# Mutating a nanobody against a heavy metal sensor kinase

The target is a heavy metal sensor signal transduction histidine kinase from Pseudomonadota.

Target sequence: MKVLPMTWQRLVNDAGQTCPRCRDTGSEVQAAVERLRQALAPLGVEPQLQTQELSEATFLAEPVVSNRILINGEPIEHWLGAQTGTSPCCEQCGDNECRTLAMDGQTYEVIPQALIVRAGLIAATRMLDSTLPS

Starting nanobody: QVQLVESGGGLVQAGASLRLSCAASGSINDSDLGIEGWYRQAPGKQRELVAAIYYFIGRINYADSVKGRFTISRDRAKNMVYLQMNSLKPEDTAVYYCNFLEVGEEDLEDSWGQGTQVTVSS

Predicted structure:
């Protein structure tokens, strides 16, 4: 059994609030991990999700870390061939630029379940191929 | 949306063969192909994978209990997925379901058929 580590990072402010894009992405991540678990179990791969709450101080130092998804140590954009971008944050995050994912002419503030599943399947493929001679 | 209809089930004796068919209808975007497969569920048991085609990695996976006896295949022109079942055993008795997972950019579609009964008598 091989583990596919997945990490989702988001700002949670001192009032315990997170912005709508992170809240909605959280729902997408949970659904994606469950679908990946079902799909990858027959291949001997177990996705394991760790969620990380970021403080306001950490967010202000590097806002694009919020709403970041890591799969096997790499950002989701790496697996998809996508680009990390920014857009103005919600009022709760102030005058900062928050993370977006850009792919195929589309920009996503909320990362859809389908892209997370796709990235997870690609990463799992890389894991399975690494057991073969080069 | 994709709709799936299974056929080809029935009552057979141990050692016989059956071929299950899964007809897919509706709009299918080839770039959204992810996983196509067959699952089965016996009374009082959980649904289990029988065979699946994992398009992203170009591989077919079979449950250990059916390796060497069952073969999954696809006819892309007819939008059909088949399960050839040889050397059937009473333990293969179950309802067999076709499953199709489409992975688009924003949409994840997990389609299931209604199932077809396979009964293998000793």
């Amino acid at each position: 059994m091989k583990v596919l580590p997945m990490t989702w990072q988001r700002l949670v402010n001192d009032a315990g609030q997170t912005c709508p894009r992170c809240r909605d992405t959280g729902s997408e991540v949970q659904a994606a991990v469950e679908r990946l678990r079902q799909a990858l179990a027959p291949l001997g791969v177990e996705p394991q999700l760790q969620t990380q709450e970021l403080s306001e101080a950490t967010f202000l130092a590097e806002p694009v870390v919020s709403n970041r998804i890591l799969i096997n140590g790499e950002p989701i954009e790496h697996w998809l061939g996508a680009q990390t971008g920014t857009s103005p944050c919600c009022e709760q995050c102030g005058d900062n630029e928050c993370r977006t994912l850009a792919m195929d002419g589309q920009t996503y503030e909320v990362i859809p379940q389908a892209l997370i599943v796709r990235a997870g399947l690609i990463a799992a493929t890389r894991m399975l191929d690494s057991t073969l001679p080069s | 949306q994709v709709q799936l209809v299974e056929s080809g089930g029935g009552l057979v004796q141990a050692g016989a063969s059956l071929r299950l068919s899964c007809a897919a209808s509706g709009s299918i975007n080839d770039s959204d192909l992810g996983i196509e497969g067959w699952y089965r569920q016996a009374p009082g048991k959980q649904r289990e994978l029988v065979a699946a085609i994992y398009y992203f990695i170009g591989r077919i996976n079979y449950a250990d209990s059916v390796k060497g006896r069952f073969t999954i295949s696809r006819d892309r022109a007819k939008n059909m997925v088949y399960l050839q079942m040889n050397s059937l055993k009473p333990e293969d008795t179950a309802v067999y379901y076709c499953n199709f997972l489409e992975v688009g950019e924003e949409d994840l579609e997990d389609s299931w058929g209604q199932g077809t009964q396979v009964t293998v008598s000793s």

Every structure and every effect on binding here is a computational prediction, not a measurement.

## V103Q/E106Y

What's the verdict on V103Q/E106Y? Unfavourable, with far weaker predicted binding than the starting design. In the binder's CDR3 loop, Val103 rests against target Val117 and Arg118, hydrogen-bonding to the latter through its backbone, while Glu106 meets target Tyr108. The mutant cannot be placed reliably, perhaps because polar glutamine suits valine's snug site poorly.

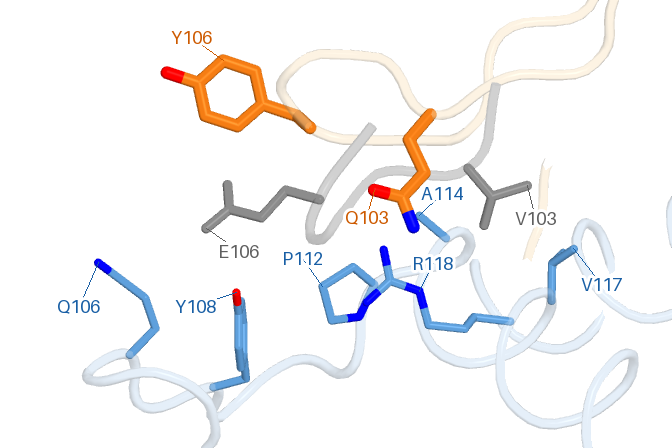
V103Q/E106Y on the earlier pose near target Tyr108, Val117 and Arg118, with old side chains gray, new ones orange and target residues blue. These views use one predicted model apiece and draw its polar contacts as dashes; the text counts only contacts that most of the models share.

## I57V/L101G/G104R

Does I57V/L101G/G104R disrupt association with the target? Yes, modelled association is severely disrupted. Binder Ile57, in CDR2, contacts target Leu43 and Thr125, and binder Leu101 contacts target Arg35. Trimming both plausibly costs packing, while arginine could crowd CDR3. No dependable pose emerges, so the starting design remains the current lead.

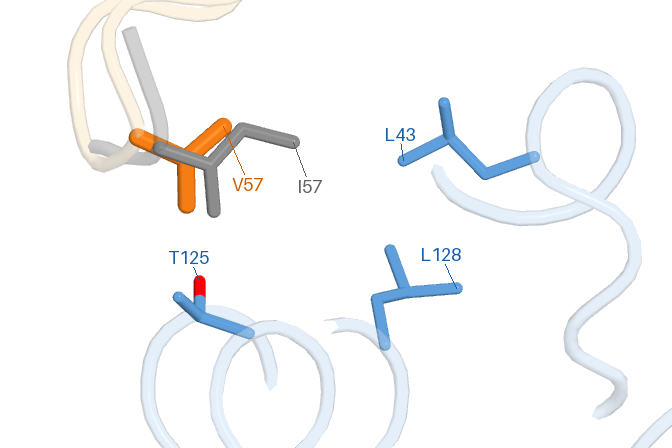
I57V on the earlier pose, beside target Leu43, Thr125 and Leu128.

## G104S/E105R

Could you tell me whether G104S/E105R is likely to hurt the interaction? No, it is predicted to help, and both mutations are kept. Binder Glu105 sits near another negative charge, target Asp104; arginine turns that repulsion into a salt bridge, a plausible source of the gain. Binder Ser104 only grazes the target, as glycine does, while Leu33 gains contact with target Leu121.

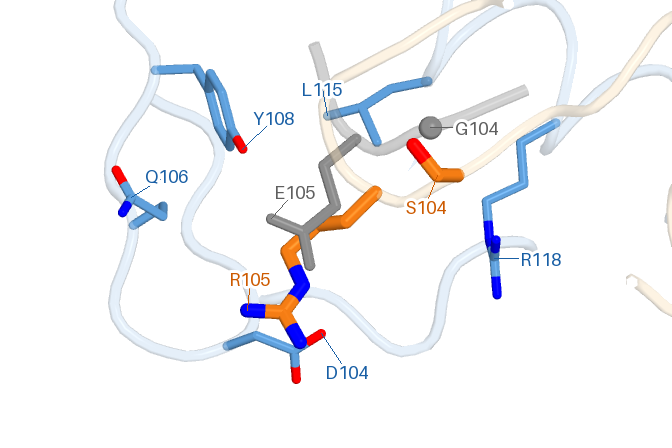
G104S/E105R with target Asp104, Leu115 and Arg118.

## I35V/S104T/L108E

Does I35V/S104T/L108E reduce affinity? Yes, predicted affinity falls sharply. Binder positions 35 and 104 hardly reach the target, but Leu108 lies against target Gln113 and Val117. Burying a charge there may explain why the mutant finds no convincing pose.

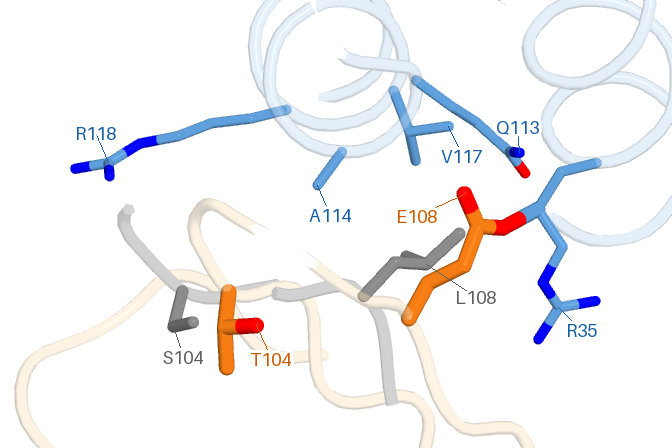
S104T/L108E with target Gln113, Ala114, Val117 and Arg118.

## Y54Q/F56Q/E106R

True or false: compared with the current lead, Y54Q/F56Q/E106R changes binding very little. False; predicted binding deteriorates greatly, and the pose becomes uncertain. Binder Tyr54 and Phe56 together cover target Leu40, Leu43 and Leu121, a greasy surface that glutamines probably cover poorly. The mutant also replaces Glu106, which hydrogen-bonds to target Tyr108.

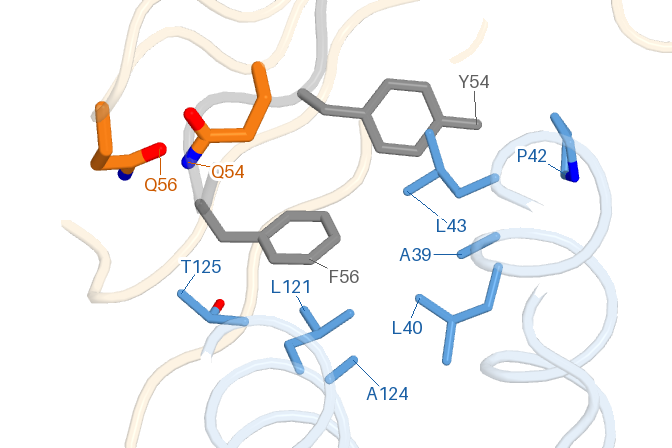
Y54Q/F56Q on the earlier pose, beside target Leu40, Leu43 and Leu121.

## I57M/L101F/E106G

What's the verdict on I57M/L101F/E106G? Favourable: predicted binding improves, making this the current lead. Flexible Met57 keeps isoleucine's contacts with target Leu43, Thr125 and Leu128 and adds Ala124. Phe101 presses against target Arg35 and Val117, where leucine makes only glancing contact with the target. This fuller packing seems to outweigh the losses: Gly106 gives up target Tyr108, and binder Phe56 loses target Leu40, Leu43 and Thr125.

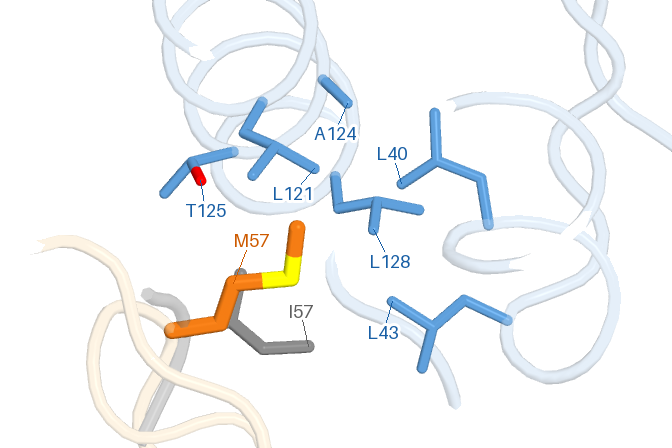
I57M with target Leu43, Ala124, Thr125 and Leu128.

## V103F/R105S/G106S

Does V103F/R105S/G106S disrupt association? Yes, severely, by prediction. Unlike valine, Phe103 misses target Ala114 and Val117 and makes no backbone hydrogen bond to Arg118, though it reaches Leu121. The ring may be too large for the site. Ser105 also loses the salt bridge to target Asp104, while binder position 106 stays peripheral.

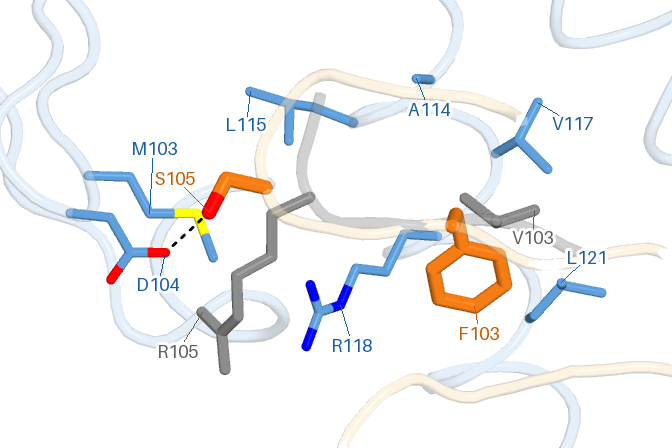
V103F/R105S with target Asp104, Val117, Arg118 and Leu121.

## Y54I/V103Q/R105G

Would you expect Y54I/V103Q/R105G to hurt the interaction? Yes, it is predicted to hurt badly. In the current lead, Tyr54 hydrogen-bonds to the backbone of target Ala39, Val103 nestles against target Val117, and Arg105 pairs with target Asp104. With all of them changed and no trustworthy pose, the blame cannot be divided.

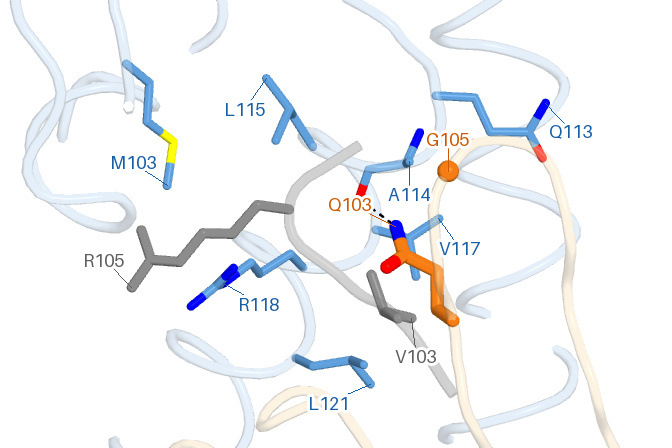
V103Q/R105G with target Met103, Val117 and Arg118.

## S31D/D107T

Does S31D/D107T reduce affinity? No, computed affinity rises, and both mutations carry forward. In CDR1, Ser31 merely brushes target Arg118, whereas Asp31 makes a backbone hydrogen bond to it and brings a complementary charge. Binder position 107 skims target Ala114 either way, so Asp31 is the likelier contributor.

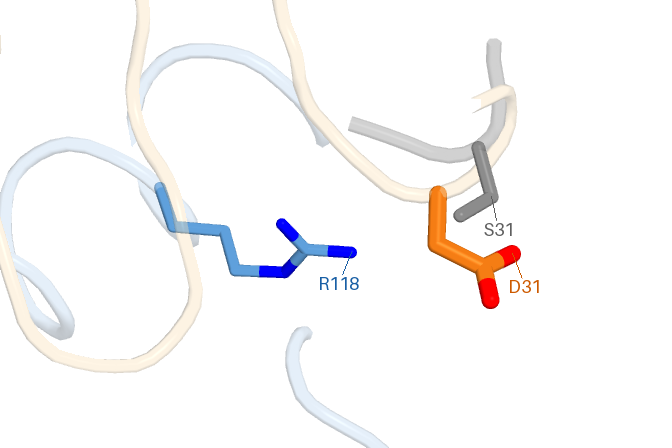
S31D with target Arg118.

## R59Y/G106F

True or false: R59Y/G106F changes binding very little. False; modelled binding is far weaker. In CDR2, Arg59 lies along target Leu128 and hydrogen-bonds to its backbone. Tyrosine meets target Leu43 instead, and binder Met57 loses target Ala124 and Thr125. Phe106's new contact with target Gln106 apparently cannot compensate.

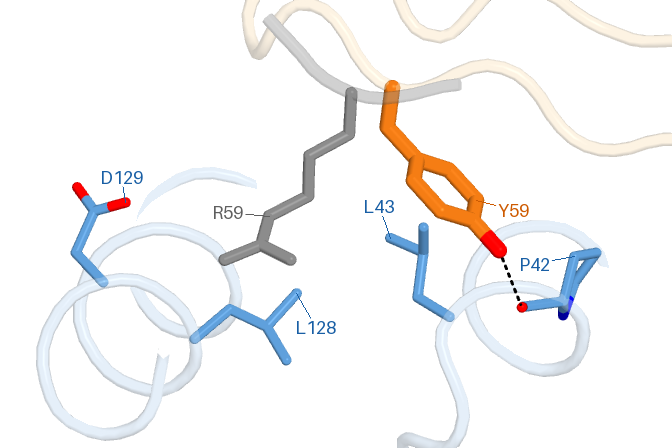
R59Y with target Leu43, Leu128 and Asp129.

## D31T/M57I/R105G

What's the verdict on D31T/M57I/R105G? Unfavourable, with weaker predicted binding. Thr31 lets go of target Arg118, Ile57 falls short of target Ala124, and Gly105 cannot pair with target Asp104. Binder Phe56 recovers its earlier contacts, but Leu33, Tyr54 and Asn61 each give something up, suggesting a widely spread cost.

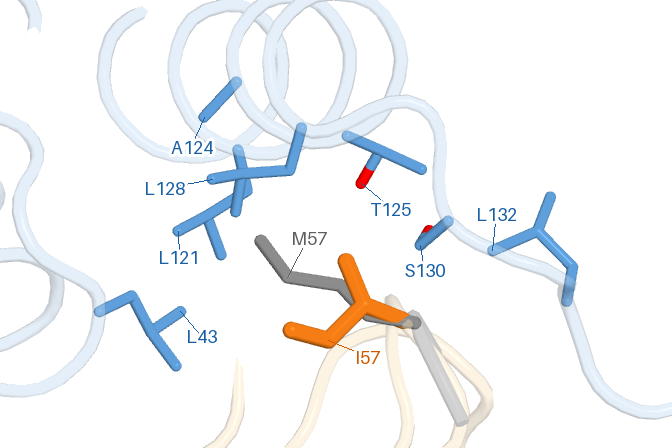
M57I with target Leu43, Ala124, Thr125 and Leu128.

## R105G/T107E/D110N

Does R105G/T107E/D110N disrupt association? Yes, the predicted disruption is large. CDR3 loses Arg105's salt bridge to target Asp104 and Asp110's to target Arg35, while Glu107 adds only the same faint contact as threonine. Removing both charge pairs together may loosen the loop's grip.

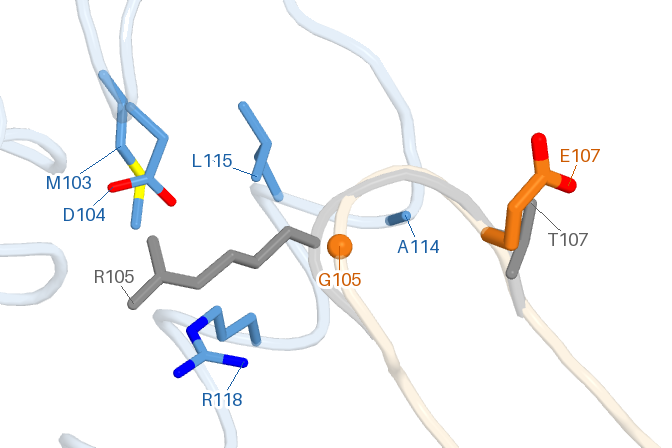
R105G/T107E with target Asp104, Ala114 and Leu115.

## Y54E/F101Y

Can you say whether Y54E/F101Y is likely to hurt? Yes, the computed interaction is much poorer, with no settled pose. Glutamate puts a charge where Tyr54 covers target Leu43, and tyrosine adds a hydroxyl where Phe101 meets target Arg35 and Val117. Either polar group could be costly to bury.

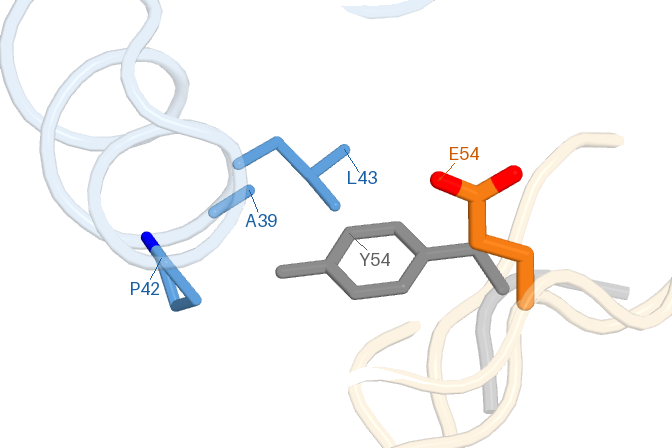
Y54E on the earlier pose, beside target Ala39, Pro42 and Leu43.

## G34V/E36L/E102R

Does G34V/E36L/E102R reduce affinity? No, predicted affinity increases, and this becomes the current lead. None of these binder positions, 34 and 36 in CDR1 or 102 in CDR3, steadily touches the target before or after. Contacts do not explain the gain; an effect on loop shape is one possibility.

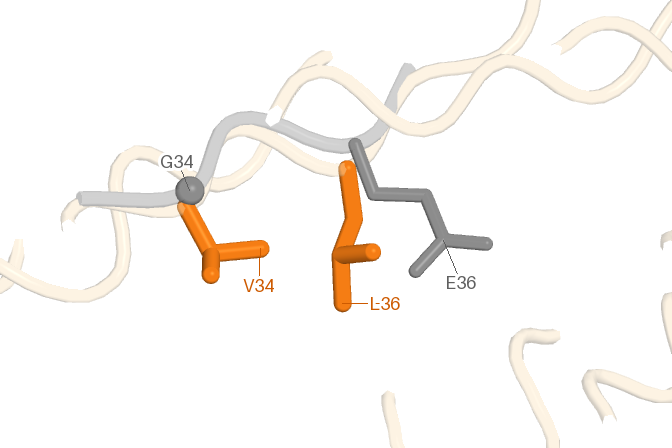
G34V/E36L, with no target residue near enough to draw.

## F56L/R105L

True or false: F56L/R105L leaves binding much as it is. False; predicted binding drops steeply. Binder position 56 trades target Leu121 for Ile122. Leu105 still contacts target Met103 and Asp104 but cannot form a salt bridge, and binder Asp31 loses its hydrogen bond and salt bridge to target Arg118. Hydrophobicity alone seems insufficient here.

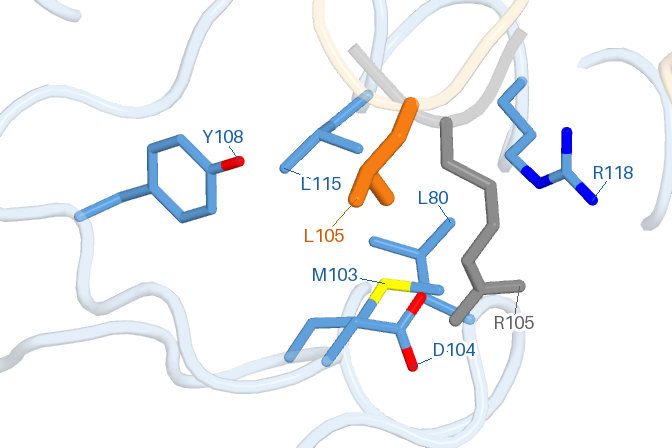
R105L with target Met103, Asp104 and Leu115.

## R59I/S104R

What's the verdict on R59I/S104R? Unfavourable, with far weaker modelled binding. Arg59 now both holds target Leu128 and forms a salt bridge with target Asp129; isoleucine does neither. Binder Arg104 finds no steady partner and may be repelled by target Arg118, which serine grazes. Asp31's bonds to that target arginine and Val103's contact with target Val117 also disappear.

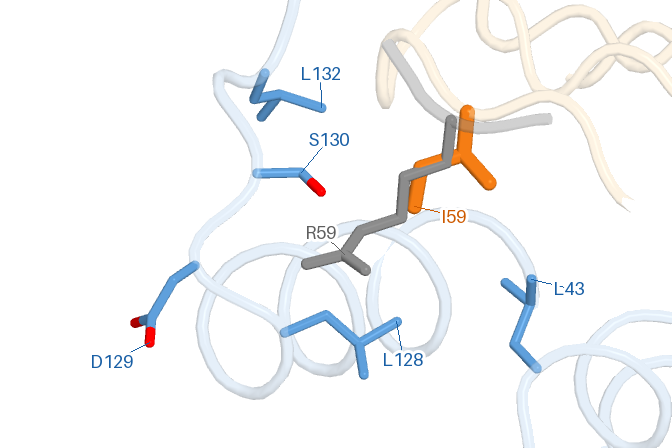
R59I with target Leu43, Leu128 and Asp129.

## M57L/R59S/R105N

Does M57L/R59S/R105N disrupt association? Yes, predicted association suffers greatly, leaving no reliable pose. Branched leucine may not follow Met57 along the target helix from Ala124 to Leu128, and neither serine nor asparagine can replace the arginines' salt bridges to target Asp129 and Asp104.

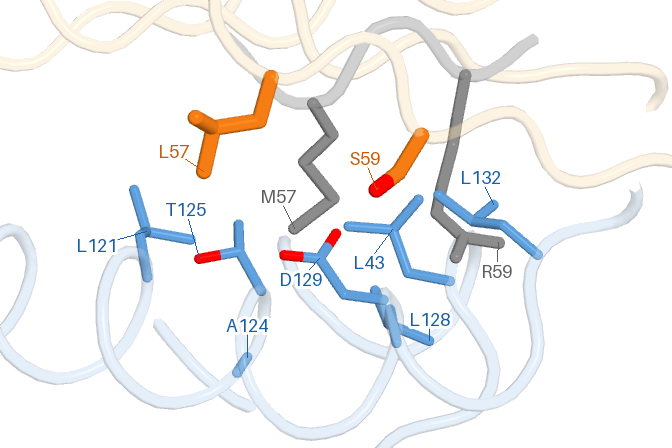
M57L/R59S with target Ala124, Thr125, Leu128 and Asp129.

## N61A/R105S

Would you say N61A/R105S is likely to hurt? No, the predicted interaction stays about the same, and the current lead stands. In CDR2, Ala61 still touches target Pro42 but lacks asparagine's hydrogen bond, while Ser105 loses the salt bridge to target Asp104. That bridge therefore looks dispensable here, unless alanine somehow offsets its loss.

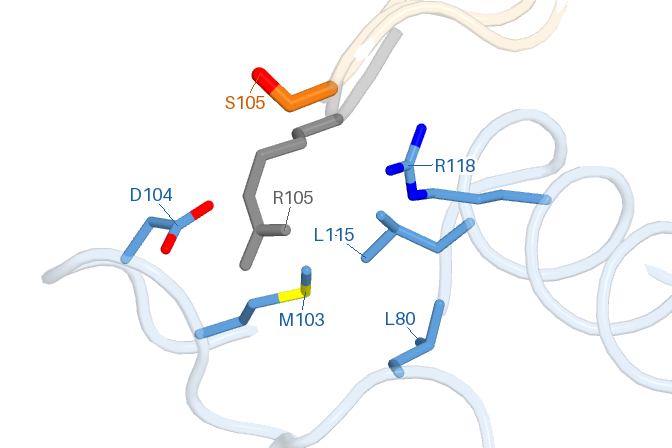
R105S with target Met103, Asp104 and Arg118.

## What this target wants from a binder

The best design combines S31D/G34V/E36L/I57M/L101F/E102R/G104S/E105R/E106G/D107T and is predicted to bind far better than the start.

Final nanobody: QVQLVESGGGLVQAGASLRLSCAASGSINDDDLVILGWYRQAPGKQRELVAAIYYFMGRINYADSVKGRFTISRDRAKNMVYLQMNSLKPEDTAVYYCNFFRVSRGTLEDSWGQGTQVTVSS

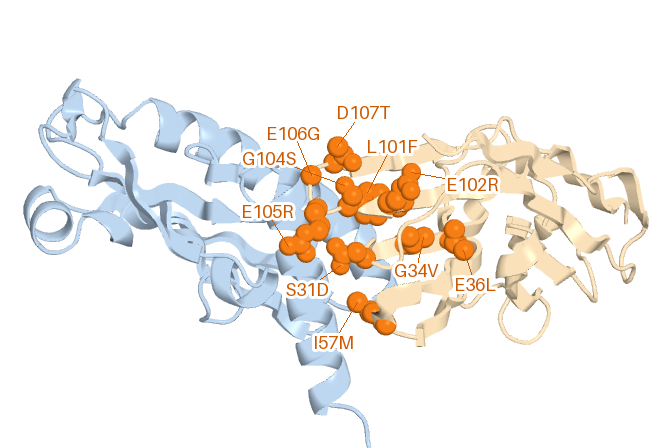
The final complex, with the target pale blue, the binder pale orange and the mutated side chains as orange spheres.

The predictions favour well-fitted hydrophobic cover for the target's helices. In CDR2, that means aromatic Tyr54 and Phe56 and flexible Met57 over target Leu43, Leu121 and Ala124 to Leu128. In CDR3, it means Phe101, compact Val103 and Leu108 around target Val117.

Around that core they favour complementary charges: binder Asp31 facing target Arg118, and binder Arg59 reaching target Leu128 and Asp129. Near target Asp104, arginine seems preferable to glutamate at binder position 105, although serine can be tolerated. Binder Val34, Leu36 and Arg102 help as a group without steady contact.

The predictions argue against polar or charged replacements in the hydrophobic core, a bulky ring at binder position 103, arginine at 104, and giving up Arg59. Because every mutant combines mutations, each of these single-position preferences remains an inference.